# Redesigning a nanobody against Immunity protein 53

The target, Immunity protein 53 from Bacteroidota (possibly a single domain): MNQGTEERLKEYSWHDCPVYSFKFDDNFSLDIDYILEWKLEKGNSYKYLIAPASLEFIEVTALKINIETSFVNGFEIDRIEYSNGTWGIYLQEGKIEFKAKDFLQKIRKDPIWKTNQFLSEIERN

The starting nanobody: EVQLVESGGGLVRAGGSLRLSCAASLRGLKNVRIILGWFRQDPGKEREFVAAIKRGSDSTSYPDSVKGRFTISKDNARNAVYLQMNNLKPEDTAVYYCAVHVQPRGSDESYHYWGQGTQVTVSS

Predicted structure:
């Protein structure tokens, strides 16, 4: 099962996904607007297929959070890196680092097409 | 200041390959999402989307007409965008434009910057 983590990770791209909450309970989790697809539509405007998602990390230890804001456009993921059980979530405003056994992402609602990369609060539930 | 300069166009036989380059200077842009792209246009026709890549990731987008034949790439350190065109067909003949799409983070507004274009001609 651990070998499947790196293979499953290749199917995800978190760049530009907004983070609007995170939780510390049995697992470490983030609520995000997950961008499943993007494309140009006619008229030279890009559109994005977005769903609200829960990104969970399993058996988290050694959690470090280093976030500092100078200007606020909200928190967005730049990239998520993984190497040998060690994870780094890199944000525009800093980073979150930890060890975890695995990750799981669950889509909470059917995706919708938008002309920006954010969902409204109603669209999230 | 945004400056875009295309190069690498020319005449090529059908079935051939060509690589376009774009020098893309994007100085002074902060807190923006940037998509790098290629478009093409025949005289008297609407400009057609060809390929796009996010500047901050490797995520790409292609229309069906070029998918599997064209590959967009970037080199952020050199401020360069490339279009590798394989298995070229006469219908690929057009002026190819480098484009930069800029969207401020948290905004619904966006805009494009365009290069001057480079001619690609595919002969049978």
């Amino acid at each position: 099962m651990n070998q499947g983590t790196e293979e499953r990770l290749k199917e995800y791209s978190w760049h530009d996904c907004p983070v609007y909450s995170f939780k510390f309970d049995d697992n470490f989790s983030l609520d995000i607007d997950y961008i499943l697809e993007w494309k140009l539509e006619k008229g030279n405007s890009y559109k994005y297929l977005i769903a609200p998602a829960s990104l969970e990390f399993i058996e988290v230890t050694a959690l470090k959070i280093n976030i500092e804001t100078s200007f606020v456009n909200g928190f967005e993921i730049d990239r998520i890196e993984y190497s040998n059980g060690t994870w780094g979530i890199y944000l525009q405003e800093g980073k979150i680092e930890f060890k975890a056994k695995d990750f799981l992402q669950k889509i909470r609602k059917d995706p919708i097409w938008k002309t920006n990369q954010f969902l409204s609060e109603i669209e999230r539930n | 200041e945004v400056q875009l300069v295309e190069s690498g166009g020319g005449l090529v036989r059908a079935g051939g390959s060509l690589r376009l380059s774009c020098a893309a200077s994007l100085r002074g842009l902060k807190n923006v999402r940037i998509i790098l792209g290629w478009f093409r246009q025949d005289p008297g026709k609407e400009r057609e989307f060809v390929a796009a890549i996010k500047r901050g990731s490797d995520s790409t987008s292609y229309p069906d007409s070029v998918k599997g034949r064209f590959t967009i790439s970037k080199d952020n350190a050199r401020n360069a965008v490339y279009l590798q065109m394989n298995n070229l067909k006469p219908e690929d003949t057009a002026v190819y434009y480098c484009a930069v799409h800029v969207q401020p983070r948290g905004s619904d507004e966006s805009y494009h910057y365009w290069g001057q274009g480079t001619q690609v001609t595919v002969s049978s």

The nanobody begins against target strands carrying Trp38, Leu40 and Tyr46, beside the acidic Asp16 and Glu76 and loops bearing His15, Asn116 and Gln117. All structures and outcomes here are computed from modelled interfaces, not measured. Numbering runs sequentially along each chain, without an antibody scheme. Every change is to the nanobody, and each trial builds on and is compared with the best design so far.

Trial 1. Ile35 in CDR1 rests on the target's Trp38 and Tyr46, and Ser57 in CDR2 on its His15. Is the Ile35Val + Ser57Asp variant a stronger binder? Prediction: no, much weaker. The model finds no reliable pose. Valine may leave a gap against the aromatic rings, or aspartate may suit this acidic neighbourhood poorly.

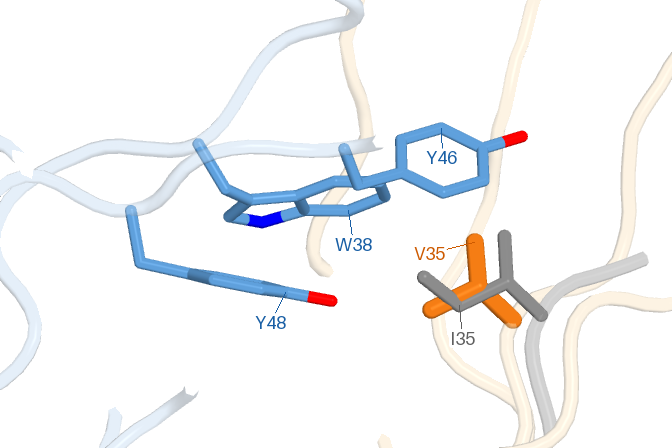
Ile35Val beside target Trp38, Tyr46 and Tyr48, with the old side chain gray, the new one orange and target residues blue. Throughout, dashed lines are the polar contacts of just the one model drawn; the discussion ignores those that don't recur across predictions.

Trial 2. Gly56 in CDR2 grazes the target's His15 and Asp78, while Ser57 lies against that histidine. Is the binder improved by Gly56Glu + Ser57Thr? Prediction: it appears not; binding worsens sharply. No convincing complex forms. Glutamate could be repelled by target Asp78, and either larger side chain could crowd the loop.

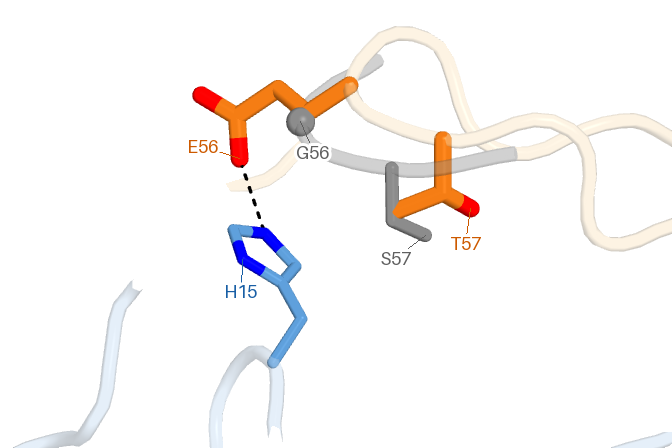
Gly56Glu + Ser57Thr near target His15.

Trial 3. In CDR3, Glu109 and Tyr111 make no lasting target contact, and His112 leans on the target's Asn44. Would one expect Glu109Asp + Tyr111Asn + His112Trp to bind less well? Prediction: yes, far less well. The pose becomes uncertain. Tryptophan may be too bulky here, or the other changes may disturb the shape of CDR3.

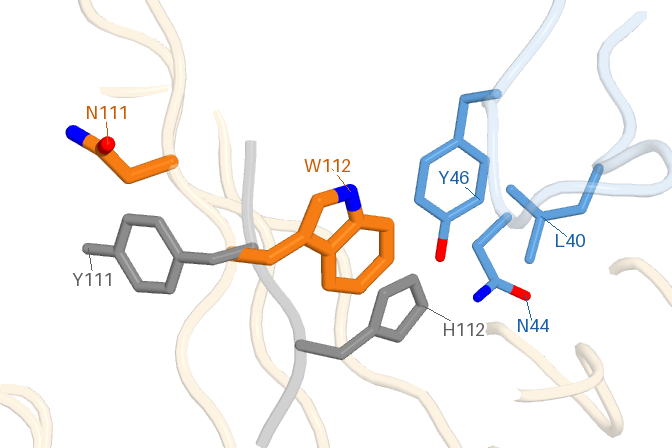
His112Trp and Tyr111Asn with target Leu40, Asn44 and Tyr46.

Trial 4. Lys54 in CDR2 forms a salt bridge with the target's Asp16 and lies along its Trp38. Asp108 in CDR3 hydrogen-bonds to target Asn116. How is binding affected by Lys54Arg + Asp108Gly? Prediction: negatively. The model cannot place the nanobody with confidence. Arginine keeps the charge but alters the shape, while glycine removes a hydrogen-bonding side chain, and either could matter.

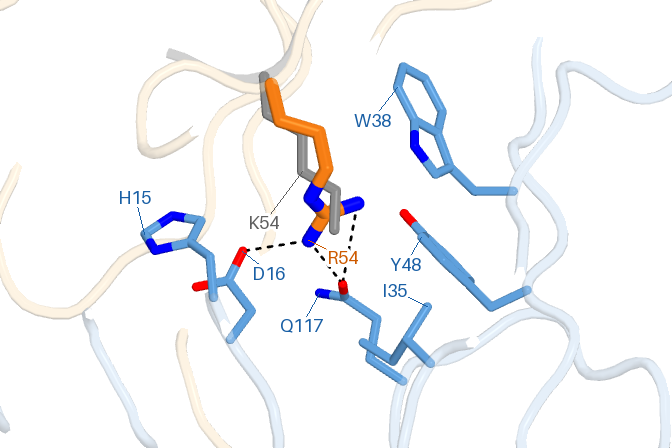
Lys54Arg among target His15, Asp16, Trp38 and Tyr48.

Trial 5. Arg105 in CDR3 makes a salt bridge with the target's Glu76, and Ile35 sits on its Trp38 and Tyr46. What's the verdict on Ile35Val + Arg105Gln? Prediction: very unfavourable, with much weaker binding. Again no dependable pose emerges. Neutral glutamine cannot keep the salt bridge, although the valine shared with trial 1 is also a suspect.

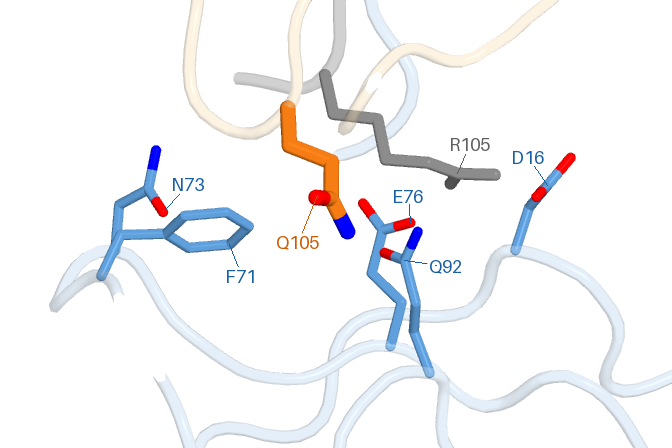
Arg105Gln near target Phe71, Asn73, Glu76 and Gln92.

Trial 6. Asn31 in CDR1 brushes the target's Phe71, and Ser61 in CDR2 touches its Trp38. Does Asn31Asp + Ser61Ile favour or disfavour binding? Prediction: it favours binding, and both changes carry forward. Ile61 spreads across target Trp38, Lys39, Leu40 and Tyr46, while Asp31 makes no steady contact. New hydrogen bonds join the Gly56 backbone to target His15, and Gln103 to the backbone of target Thr115. Covering a hydrophobic patch with isoleucine seems the likelier source of the gain, though it is not tested alone.

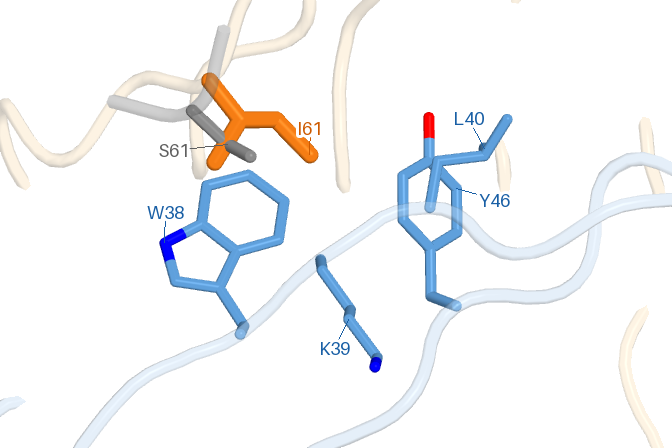
Ser61Ile with target Trp38, Lys39, Leu40 and Tyr46.

Trial 7. Ser59 in CDR2 touches and hydrogen-bonds to the target's Trp38. In CDR3, His101 rests on target Tyr46 and Asp108 bonds to target Asn116. Is Ser59Gly + His101Tyr + Asp108Ser a stronger binder? Prediction: no, it's weaker. Tyr101 keeps its contact, but Gly59 and Ser108 scarcely reach their partners, and the two hydrogen bonds gained in trial 6 disappear. These polar losses probably outweigh the new contacts with target Gln92 and Asn44.

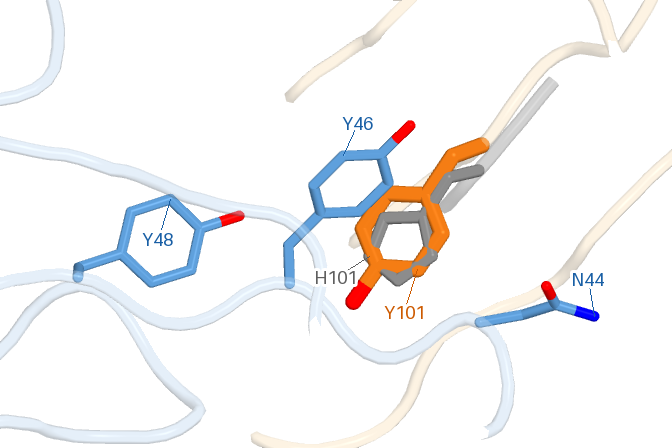
His101Tyr beside target Asn44, Tyr46 and Tyr48.

Trial 8. Ile61 covers the target's Trp38, Lys39, Leu40 and Tyr46, and His112 meets its Asn44. Is the binder improved by Ile61Pro + His112Phe? Prediction: it appears not; binding worsens. Pro61 retains only target Trp38 and Lys39, while Phe112 trades target Asn44 for Tyr46. Proline's compact ring seems to cover too little of the patch, despite some added packing elsewhere.

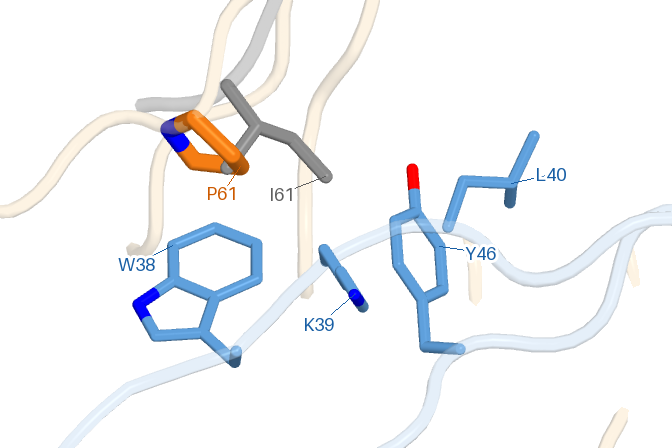
Ile61Pro with target Trp38, Lys39, Leu40 and Tyr46.

Trial 9. Ile53 in CDR2 only skims the target's Trp38, while His112 lies on its Asn44. Would one expect Ile53Trp + His112Met to bind less well? Prediction: yes, much weaker binding is expected. Both new residues keep roughly the old contacts, but Ile61 loses target Leu40 and Tyr46. The bulky Trp53 may distort CDR2, pulling Ile61 away.

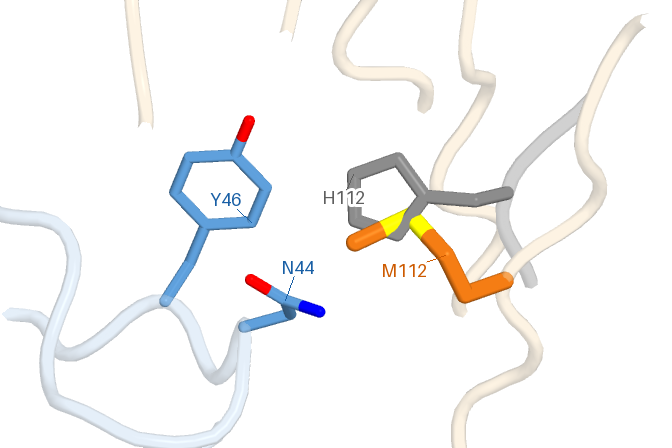
His112Met near target Asn44 and Tyr46.

Trial 10. Ile61 spans the target's patch from Trp38 to Tyr46, and His101 also touches that tyrosine. How is binding affected by Ile61Ser + His101Asn? Prediction: negatively. Asn101 still reaches target Tyr46, but Ser61 touches only Trp38, and Gly56 loses its bond to target His15. This supports the inference that position 61 benefits from a larger hydrophobic side chain.

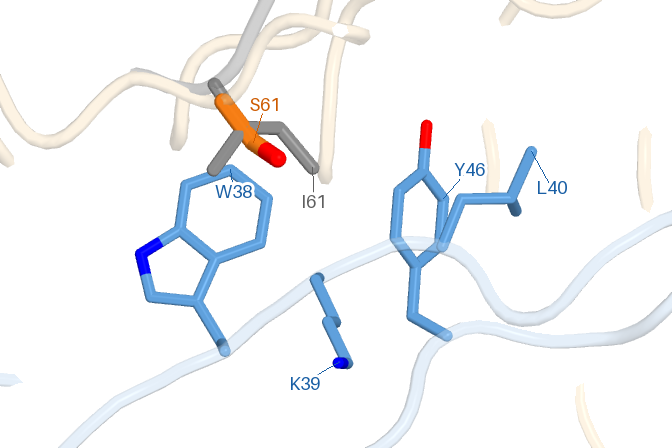
Ile61Ser with target Trp38, Lys39, Leu40 and Tyr46.

Trial 11. Ile53 lightly touches the target's Trp38, and Ser57 sits against its His15. What's the verdict on Ile53Ala + Ser57Arg? Prediction: unfavourable, with weaker binding. Ala53 stays marginal, while Arg57 leaves target His15 and merely brushes Ser13 and Arg79. The Gly56 hydrogen bond goes too. A long, positive side chain may fit poorly beside the target's arginine, or alanine may give CDR2 less support.

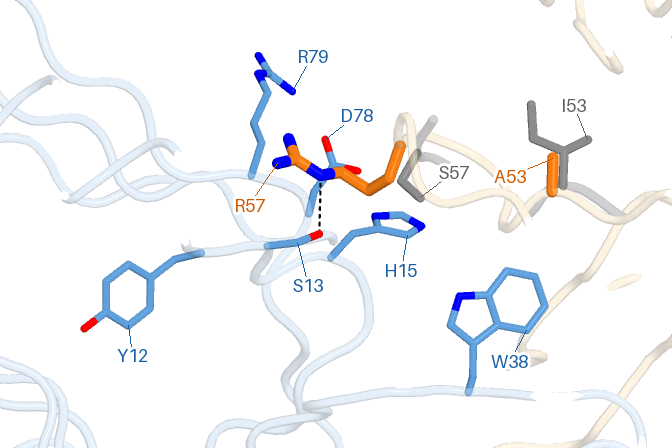
Ser57Arg + Ile53Ala with target Ser13, His15, Trp38 and Arg79.

Trial 12. Arg33 in CDR1 forms a salt bridge with the target's Glu76 and touches its Gln117. Gly106 in CDR3 just reaches target Phe118. Does Arg33His + Gly106Leu favour or disfavour binding? Prediction: it favours binding, and both changes are kept. His33 nestles against target Asp16, Glu76 and Gln117, hydrogen-bonding to the last two. Leu106 settles on target Phe118, and His112 bonds to the backbone of target Asn44. A compact polar ring and extra hydrophobic contact plausibly more than repay the lost salt bridge.

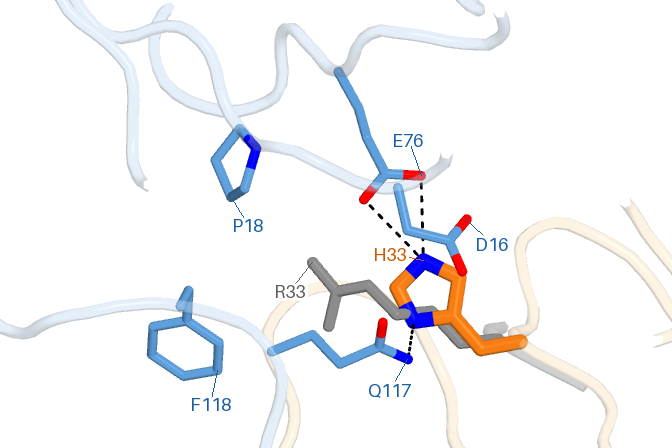
Arg33His among target Asp16, Glu76, Gln117 and Phe118.

Trial 13. Ile35 lies on the target's Trp38 and Tyr46, Gly56 grazes its His15, and Ser107 in CDR3 skims its Asn116 and Phe118. Is Ile35Val + Gly56Pro + Ser107Ala a stronger binder? Prediction: no, far weaker. The nanobody shifts: Val35 loses target Trp38, Pro56 lands on target Phe71, and His33 leaves target Asp16 and Gln117. Ala107 hardly engages. Proline cannot donate a backbone hydrogen bond and may reshape CDR2, though every variant with Val35 also fares badly.

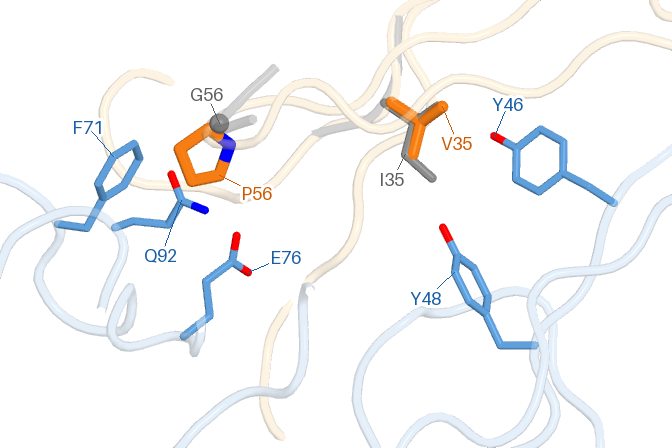
Ile35Val and Gly56Pro near target Tyr46, Tyr48 and Phe71, with the old binder laid onto the new pose.

Trial 14. Ile53 is at the fringe of the target's Trp38, to which Ser59 hydrogen-bonds. Is the binder improved by Ile53Asn + Ser59Gly? Prediction: it appears not; binding worsens. Both new residues make only glancing contact, and His112 loses its bond to target Asn44. As in trial 7, removing the serine hydroxyl is a likely cost, and polar asparagine may also unsettle CDR2.

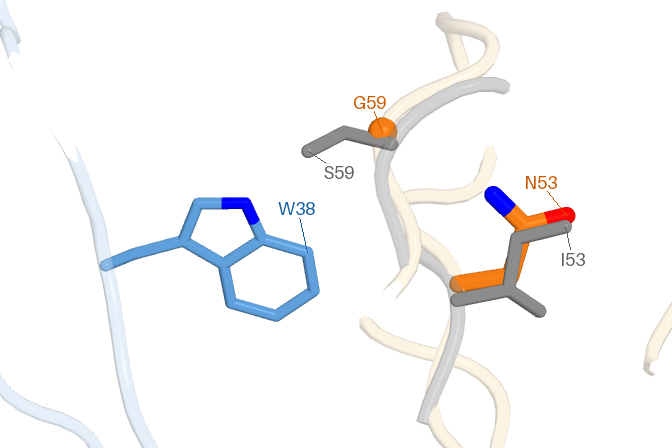
Ser59Gly + Ile53Asn beside target Trp38.

Trial 15. Asp31 has no regular target partner, while Leu106 rests on the target's Phe118. Would one expect Asp31Tyr + Leu106Gly to bind less well? Prediction: no, comparable binding is expected, so the best design so far stands. Tyr31 packs against target Phe71 and Gln92, and its backbone bonds to that glutamine. Gly106 nearly loses target Phe118, and Arg105 drops a hydrogen bond to the backbone of target Gly74. A gain in one loop may cancel a loss in the other.

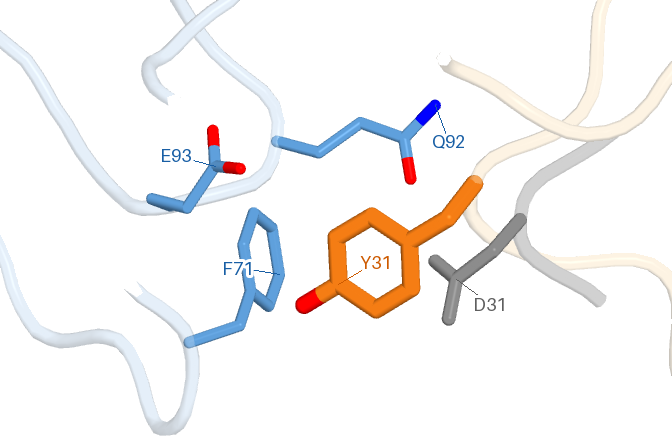
Asp31Tyr with target Phe71, Gln92 and Glu93.

Trial 16. Ala52 in CDR2 tucks against the target's Trp38 and Tyr46, and Asp108 bonds to its Asn116. How is binding affected by Ala52Phe + Asp108Asn? Prediction: very negatively. No trustworthy pose is found. A phenyl ring probably overfills the space that suits alanine, though losing the aspartate's charge could contribute.

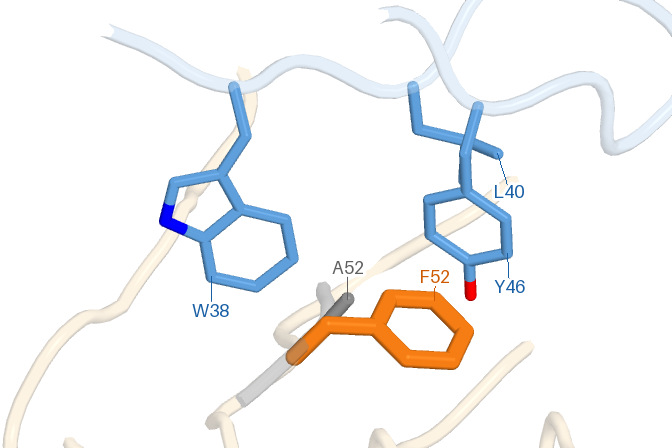
Ala52Phe with target Trp38, Leu40 and Tyr46.

Trial 17. Asp31 lacks a steady contact, Lys54 now just lies along the target's Trp38, and Ser57 touches its His15. What's the verdict on Asp31Tyr + Lys54Phe + Ser57Gly? Prediction: favourable; binding improves, and all three changes stay. Tyr31 meets target Phe71, Gln92 and Glu93, again bonding to Gln92 through its backbone. Phe54 sits among target His15, Trp38 and Tyr48, and Ile35 also reaches Tyr48. Gly57 makes little contact, and His112 loses its bond to target Asn44. Added aromatic packing, this time with Leu106 retained, is the likely explanation.

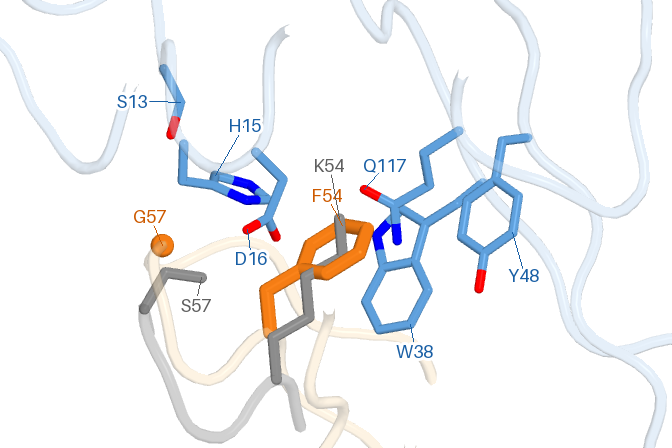
Lys54Phe + Ser57Gly with target Ser13, His15, Trp38 and Tyr48.

The best design overall comes from trial 17 and carries Asn31Tyr + Arg33His + Lys54Phe + Ser57Gly + Ser61Ile + Gly106Leu. It is predicted to bind far better than the start, with a confidently modelled interface.

Its sequence: EVQLVESGGGLVRAGGSLRLSCAASLRGLKYVHIILGWFRQDPGKEREFVAAIFRGGDSTIYPDSVKGRFTISKDNARNAVYLQMNNLKPEDTAVYYCAVHVQPRLSDESYHYWGQGTQVTVSS

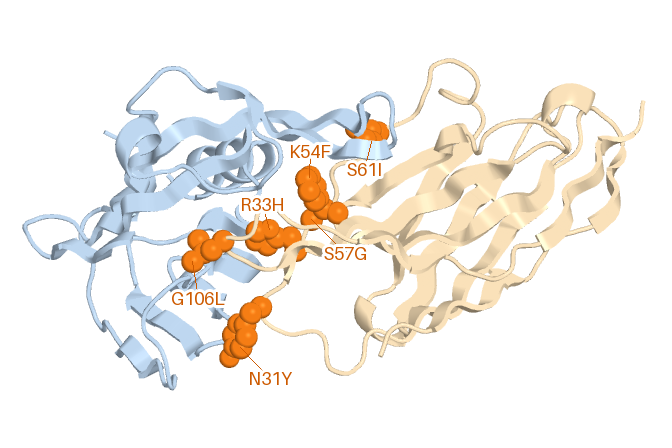
The final complex, with the target pale blue, the nanobody pale orange and side chains that differ from the start as orange spheres.

What does this target want? Changes always came in groups, so each position's role is inferred. The predictions favour hydrophobic cover over the target's Trp38, Leu40, Tyr46 and Tyr48, supplied by the nanobody's Ile35, Phe54, Ile61, a small Ala52 and the framework's Phe39 and Phe49. At the edges, they favour an aromatic Tyr31 against target Phe71 and a hydrophobic Leu106 against target Phe118.

The favoured polar partners are His33 and a positive Arg105 for target Glu76, the Ser59 hydroxyl for target Trp38, Gln103 for the backbone of target Thr115, and Asp108 for target Asn116. The predictions argue against shrinking binder positions 35 or 61, enlarging 52, or putting anything larger than glycine at 56 or serine at 57. Every variant replacing the nanobody's Ile53, His101, Asp108 or His112 is also predicted to bind less well, so those are best left in place.